# A nanobody against an AbiEi antitoxin domain protein

The target was an AbiEi antitoxin C-terminal domain-containing protein from Candidatus Dojkabacteria: MKYIDIQNNLRNLGVFTLNDIRMLDPDFREPALNDWLNNGWIKRIRRFWYADSSFNPEGYDYFFIANKIYSPSYISLESALSHYGFIPETTLQITSVSTRKTNLFDTQFGVFSYQSIKNNLYFGYEVIENNDRPFTLATPEKAILDYLYLHSEITGIEDLKGLRFNREIINSVVGKEKFNTYLNQFDNLELNNRYNILQEYLNA

The starting nanobody was: EVQLVESGGGLVQAGESLRLSCAASGSVSGPFPPGWYRQPPGKQREGVAAIISEDTIWYAESVKGRFAISKANAKNTVYLQMNSLRPEDTAVYYCKVKQALFGYWGQGTQVTVSS

A model of the two together, with the target as the first chain:
Amino acid sequence: MKYIDIQNNLRNLGVFTLNDIRMLDPDFREPALNDWLNNGWIKRIRRFWYADSSFNPEGYDYFFIANKIYSPSYISLESALSHYGFIPETTLQITSVSTRKTNLFDTQFGVFSYQSIKNNLYFGYEVIENNDRPFTLATPEKAILDYLYLHSEITGIEDLKGLRFNREIINSVVGKEKFNTYLNQFDNLELNNRYNILQEYLNA
Amino acid sequence: EVQLVESGGGLVQAGESLRLSCAASGSVSGPFPPGWYRQPPGKQREGVAAIISEDTIWYAESVKGRFAISKANAKNTVYLQMNSLRPEDTAVYYCKVKQALFGYWGQGTQVTVSS
Repeated sequence: MKYIDIQNNLRNLGVFTLNDIRMLDPDFREPALNDWLNNGWIKRIRRFWYADSSFNPEGYDYFFIANKIYSPSYISLESALSHYGFIPETTLQITSVSTRKTNLFDTQFGVFSYQSIKNNLYFGYEVIENNDRPFTLATPEKAILDYLYLHSEITGIEDLKGLRFNREIINSVVGKEKFNTYLNQFDNLELNNRYNILQEYLNA
Repeated sequence: EVQLVESGGGLVQAGESLRLSCAASGSVSGPFPPGWYRQPPGKQREGVAAIISEDTIWYAESVKGRFAISKANAKNTVYLQMNSLRPEDTAVYYCKVKQALFGYWGQGTQVTVSS
């Protein structure tokens, strides 16, 4: 099967793997993938992940890419905090949480980072519709809690200043029922200590 | 790229209502959480209302109970219903939306409330 015969199907996926190609052509031979790369018909995102040469991600396509190229994962931390307006716009690094090893990919579409979290703490996220390119995103509550949990350097108010939290907006979420439910699910003393530091910062 | 166009501003008397609209166009997709901000004469821009998530809406204390933010996803349009307007609500009103990594601002619409 020639690339032109399946090009539209692969374009509809946005990003794809060898297995995605084999769903369309079960007899597809991997050496042909190198021919497609050399001809400039597809481009490599990272090891094992490709896109059609016309792929041009915009907006939430970047969150979609993040979820696809290192799975399971959900957008959290600075990217989610910024998305919800708790902190200012961040750099072009897209931050995620995963049950896999902590990792980072520097790609032509930006930097994608993943922080490891225990399996029993992999909760509090939702699948978000985005045309044919859905993505998984922490809830506002979980984005805050993931940040506090994974940032053991937070030992006092001074360690929070650099984030420039929007106190009014973050206070609309912190301490509410859903937030407290998730906080209790962590069942973690160090997280509770960092939450106390955050509360002190927000009330100062 | 996203473009925002505000409308619905104008001159009104104290106690009256206005409804501001903000139409988003271009590469609009996903949740794109919206907010309204205002800049009173001679003062810094301040937040008015924001849809943080499906379950959570924030309002500034000065407008709580009088203003309501809403969103019509089918039209990619954000609204600010402003009731019981006061002279201190006089400002240029801006809408802002987030789309993943980027924030986008409208050009602003003037609201003037006379006594």

Residues are numbered sequentially along each chain, not by an antibody scheme. All structures and binding effects here are computed predictions, not experimental findings.

The binder's CDR1 and CDR3 met around the target's Y60, with CDR3 extending toward target E89, L92 and I94. CDR2 covered a patch formed by target Y84, F86, P140 and I169. Each step mutated the working design, meaning the best one so far.

## CDR1 and CDR3 around target Y60

The first step was S29->K in CDR1, and next to the starting design this variant was predicted to bind worse. Serine had hydrogen-bonded to target N130. Lysine traded that bond for a salt bridge with target D61 but came close to target R133, whose like charge may have offset the gain. Serine stayed.

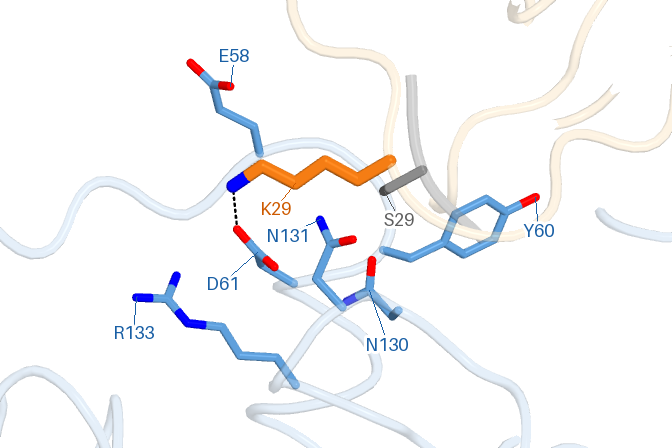
S29->K near target D61, N130 and R133, with the old side chain gray, the new one orange and target residues blue. Each close-up shows one of several predicted models, with close polar atoms joined by dashes; some don't hold up in repeat predictions, and the text doesn't count them.

K98->G, in CDR3, fell far short of the working design in predicted binding. K98 had hydrogen-bonded through its backbone to target Y60, and also to the backbone of target S82. With glycine, no reliable binding pose emerged, perhaps because losing the side chain left the loop too flexible.

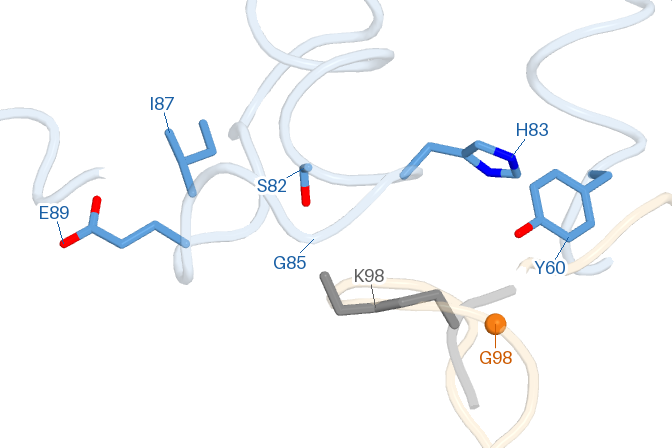
K98->G near target Y60, S82 and E89.

With Q99->R + F102->Y, predicted affinity slipped. Arginine kept the glutamine's contact with target Y60 and added G59, while tyrosine rested on target T91 where phenylalanine had only grazed E89. The binder's L101, however, lost touch with target I94. The cost could not be assigned to either mutation, and both were dropped.

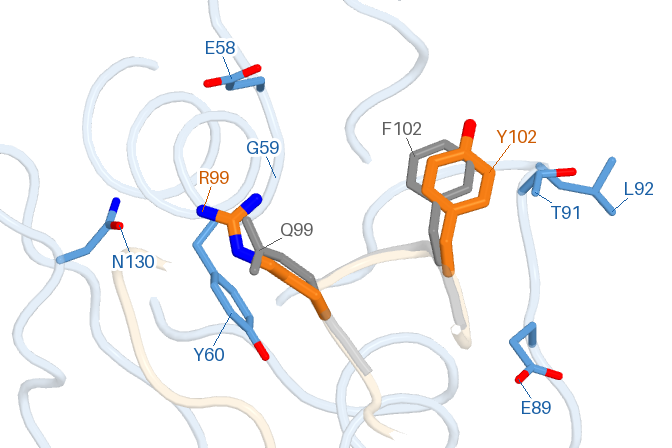
Q99->R + F102->Y near target G59, Y60, E89 and T91.

The K98->P variant was also expected to bind less well than the working design. Proline kept the backbone bond to target Y60 and lay against H83, but the bond to target S82 disappeared, and the binder's P31 and F32 lost contacts with Y60. The rigid ring may have held the loop in a less suitable shape.

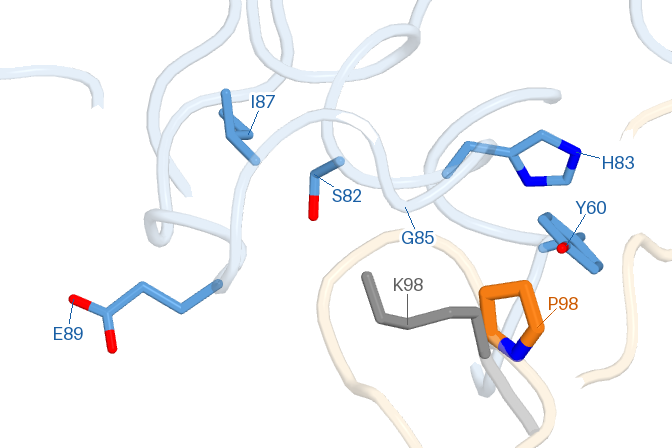
K98->P near target Y60, S82 and H83.

## CDR2 and the patch around target F86

I52->R underperformed the working design by a wide predicted margin. Isoleucine had nestled against target Y84, F86, P140 and I169, whereas the arginine variant could not be placed with confidence. Burying a charge among these largely nonpolar side chains was probably too costly.

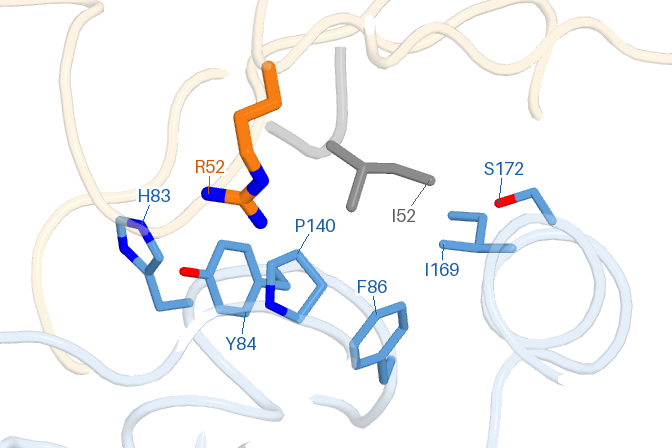
I52->R laid onto the earlier design's pose, near target Y84, F86, P140 and I169.

Where I52->K was made, computed affinity fell. The binder adopted a different pose, with lysine touching target P26 and forming a salt bridge with target D27. Both positively charged replacements thus suggested that the original patch needed a hydrophobic partner, and isoleucine stayed.

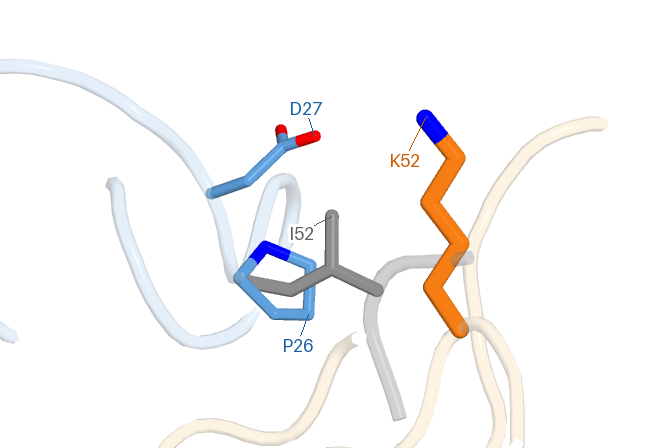
I52->K near target P26 and D27, with the old binder laid onto the new pose.

## The three loops around target H83

Compared with the working design, the CDR3 variant A100->M + G103->K was predicted to bind more weakly. Methionine added target Y62 and I94 to the alanine's contacts with G59, Y60 and F63. Lysine lost the glycine's backbone hydrogen bond to target E89 and merely brushed P88. The binder's S27, F32 and L101 also lost contacts. Either mutation could have been responsible, and neither was kept.

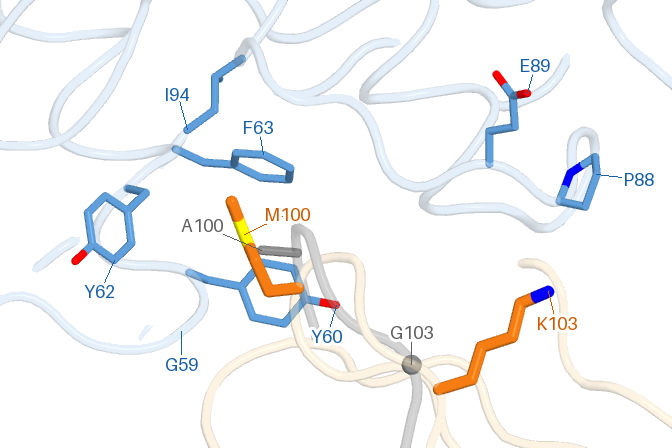
A100->M + G103->K near target Y62, F63, E89 and I94.

P33->L, in CDR1, outperformed the working design in the predictions. Proline had sat against target H83, which leucine hardly reached, so direct contact did not explain the gain. Elsewhere, the binder's G30 and A100 gained backbone hydrogen bonds to target N130 and H83, respectively, while F32 and K98 lost theirs to Y60 and I52 left P140. Removing the proline may have let the loops settle differently. L33 was carried forward.

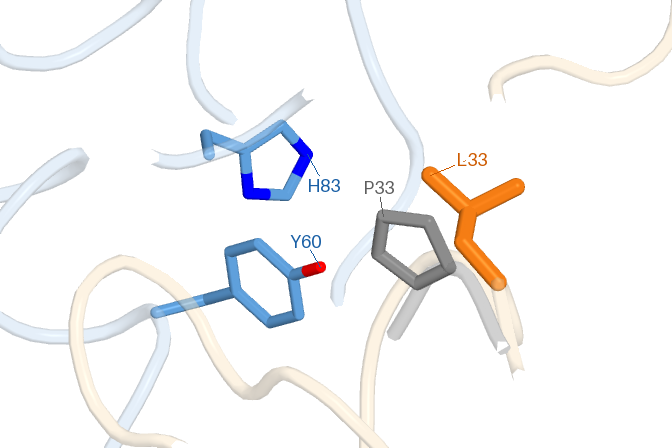
P33->L near target Y60 and H83.

With S53->Y, in CDR2, predicted affinity declined. Serine had touched only target P140. Tyrosine added target Y84 and T139 and a hydrogen bond to E126, and the binder's L33 closed onto target H83. These extra contacts did not account for the poorer result.

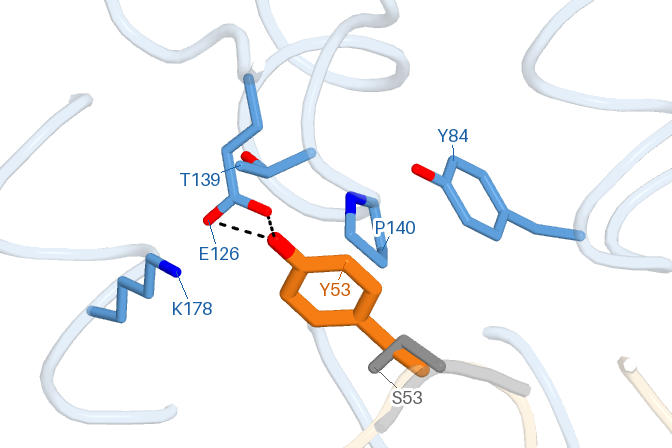
S53->Y near target Y84, E126, T139 and P140.

The S53->P variant was predicted to bind far worse than the working design. In place of the serine's contact with target P140, there was no dependable pose at all. Together with the tyrosine result, this suggested that the position suited a small residue with an unconstrained backbone. Serine remained.

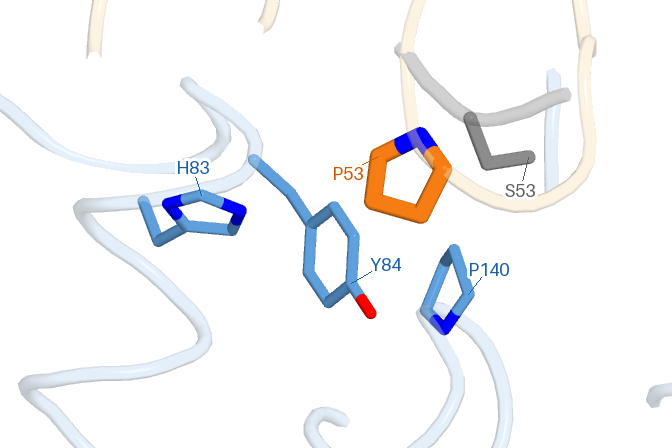
S53->P laid onto the earlier design's pose, near target H83, Y84 and P140.

L101->I, in CDR3, came out ahead of the working design in computed binding. By then, leucine lay against target F63, S79 and I94. Isoleucine kept all three and added L92, which the binder's F102 now reached too. The two side chains are the same size, so branching nearer the backbone probably fitted this hydrophobic surface better. I101 joined L33 in the working design.

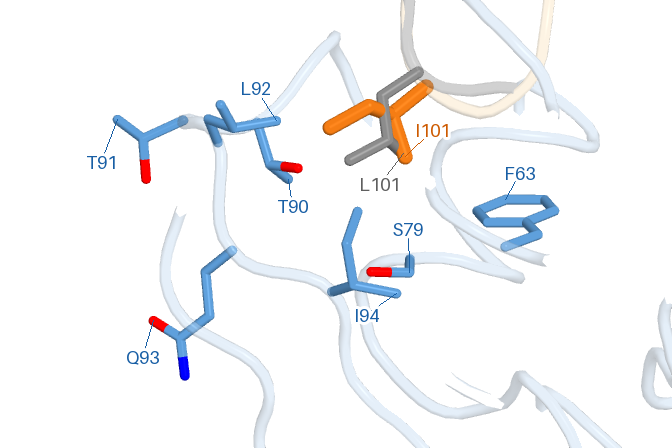
L101->I near target F63, S79, L92 and I94.

## The surface around target E58, Y60 and N130

Where S27->K was made in CDR1, predicted affinity was roughly preserved. Serine had hydrogen-bonded to target E58, and lysine lay against that residue without forming a salt bridge. Opposite charges alone brought no apparent advantage, so serine was retained.

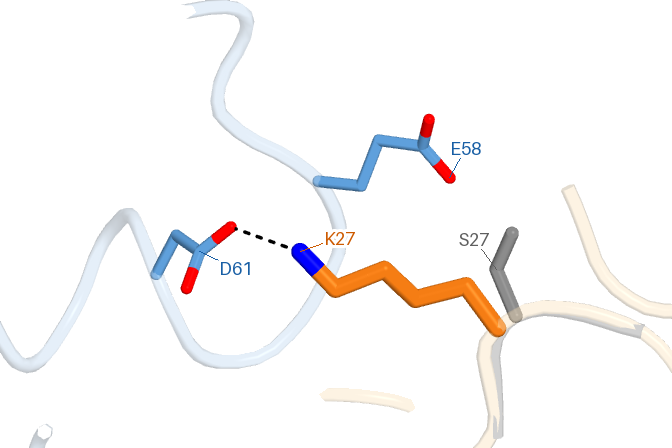
S27->K near target E58 and D61.

The G30->N variant was expected to bind about as well as the working design. The glycine's backbone bond to target N130 gave way to glancing contacts with target Y60, I128, N130 and F135. That bond appeared dispensable, but asparagine offered no clear gain, and glycine stayed.

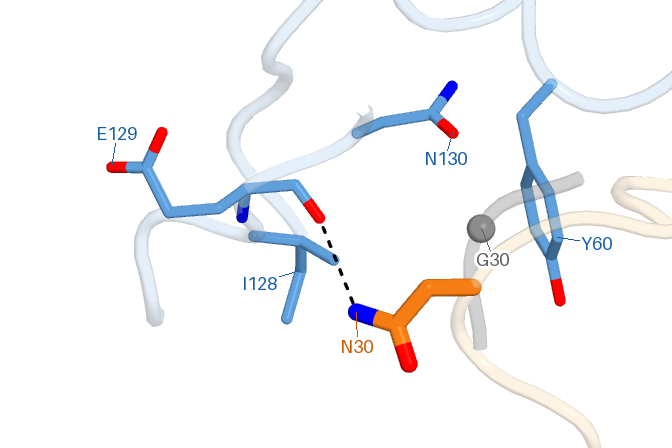
G30->N near target Y60, I128 and N130.

P31->V + K98->M surpassed the working design in predicted binding. Valine reproduced the proline's contacts: a backbone bond to target Y60 and packing against Y60, I128 and F135. Methionine gave up the lysine's bond to target S82, its contact with H83 and a salt bridge it had by then formed with E89. Instead it lay against E89 and restored the backbone bond to Y60.

The binder's S29, L33 and I52 also gained contacts with target Y60, Y84 and P140, respectively, while G30 lost its bond to N130 and A100 left G59. Neither mutation was tested alone, so neither could claim the credit, but position 98 evidently did not need a charge in this combination. Both were carried forward.

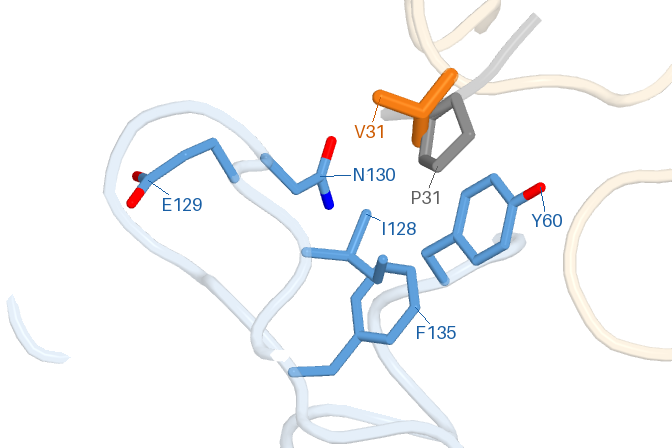
P31->V near target Y60, I128 and F135.

With A100->F, modelled affinity dropped. Alanine had touched target Y60 and F63 and made a backbone bond to H83. Phenylalanine kept these and added G59, Y62, I94 and a backbone bond to Y60. In CDR1, however, S27 and S29 lost their bonds to target E58 and N130, and V31 left F135. The earlier M100 variant had also lost the E58 bond, so bulk here may have nudged CDR1 out of place. Alanine was kept.

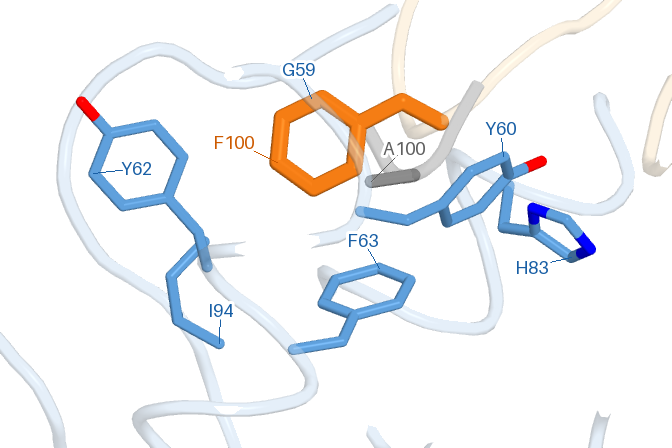
A100->F near target Y60, Y62, F63 and I94.

## What this target wants from a binder

The best design combined P31->V + P33->L + K98->M + L101->I. It had a confidently modelled interface and was predicted to bind far better than the start.

Its sequence was: EVQLVESGGGLVQAGESLRLSCAASGSVSGVFLPGWYRQPPGKQREGVAAIISEDTIWYAESVKGRFAISKANAKNTVYLQMNSLRPEDTAVYYCKVMQAIFGYWGQGTQVTVSS

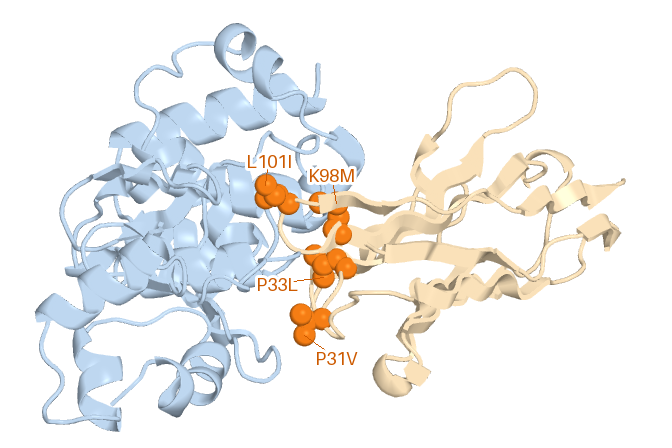
The final complex, with the target pale blue, the binder pale orange and side chains that differ from the start as orange spheres.

The predictions favored medium-sized hydrophobic side chains at the heart of the interface. Binder I52 covered target Y84, F86, P140 and I169, while I101 fitted against target F63, S79, L92 and I94. Binder L33 lay on target H83 and Y84, and V31 and M98, favored as a pair, both made backbone bonds to target Y60. Binder W58 against target E168, I169 and S172, and the salt bridge from binder D55 to target K178, were present at both start and finish but never varied.

The predictions also favored small residues at binder positions 53 and 100 and serine over lysine at 29, while 27 and 30 tolerated the replacements tried. They argued against positive charge at 52, proline at 53, and glycine or proline at 98. Larger side chains often touched more of the target without improving predicted binding, so a good fit across all three loops appeared to matter more than extra contacts at one position.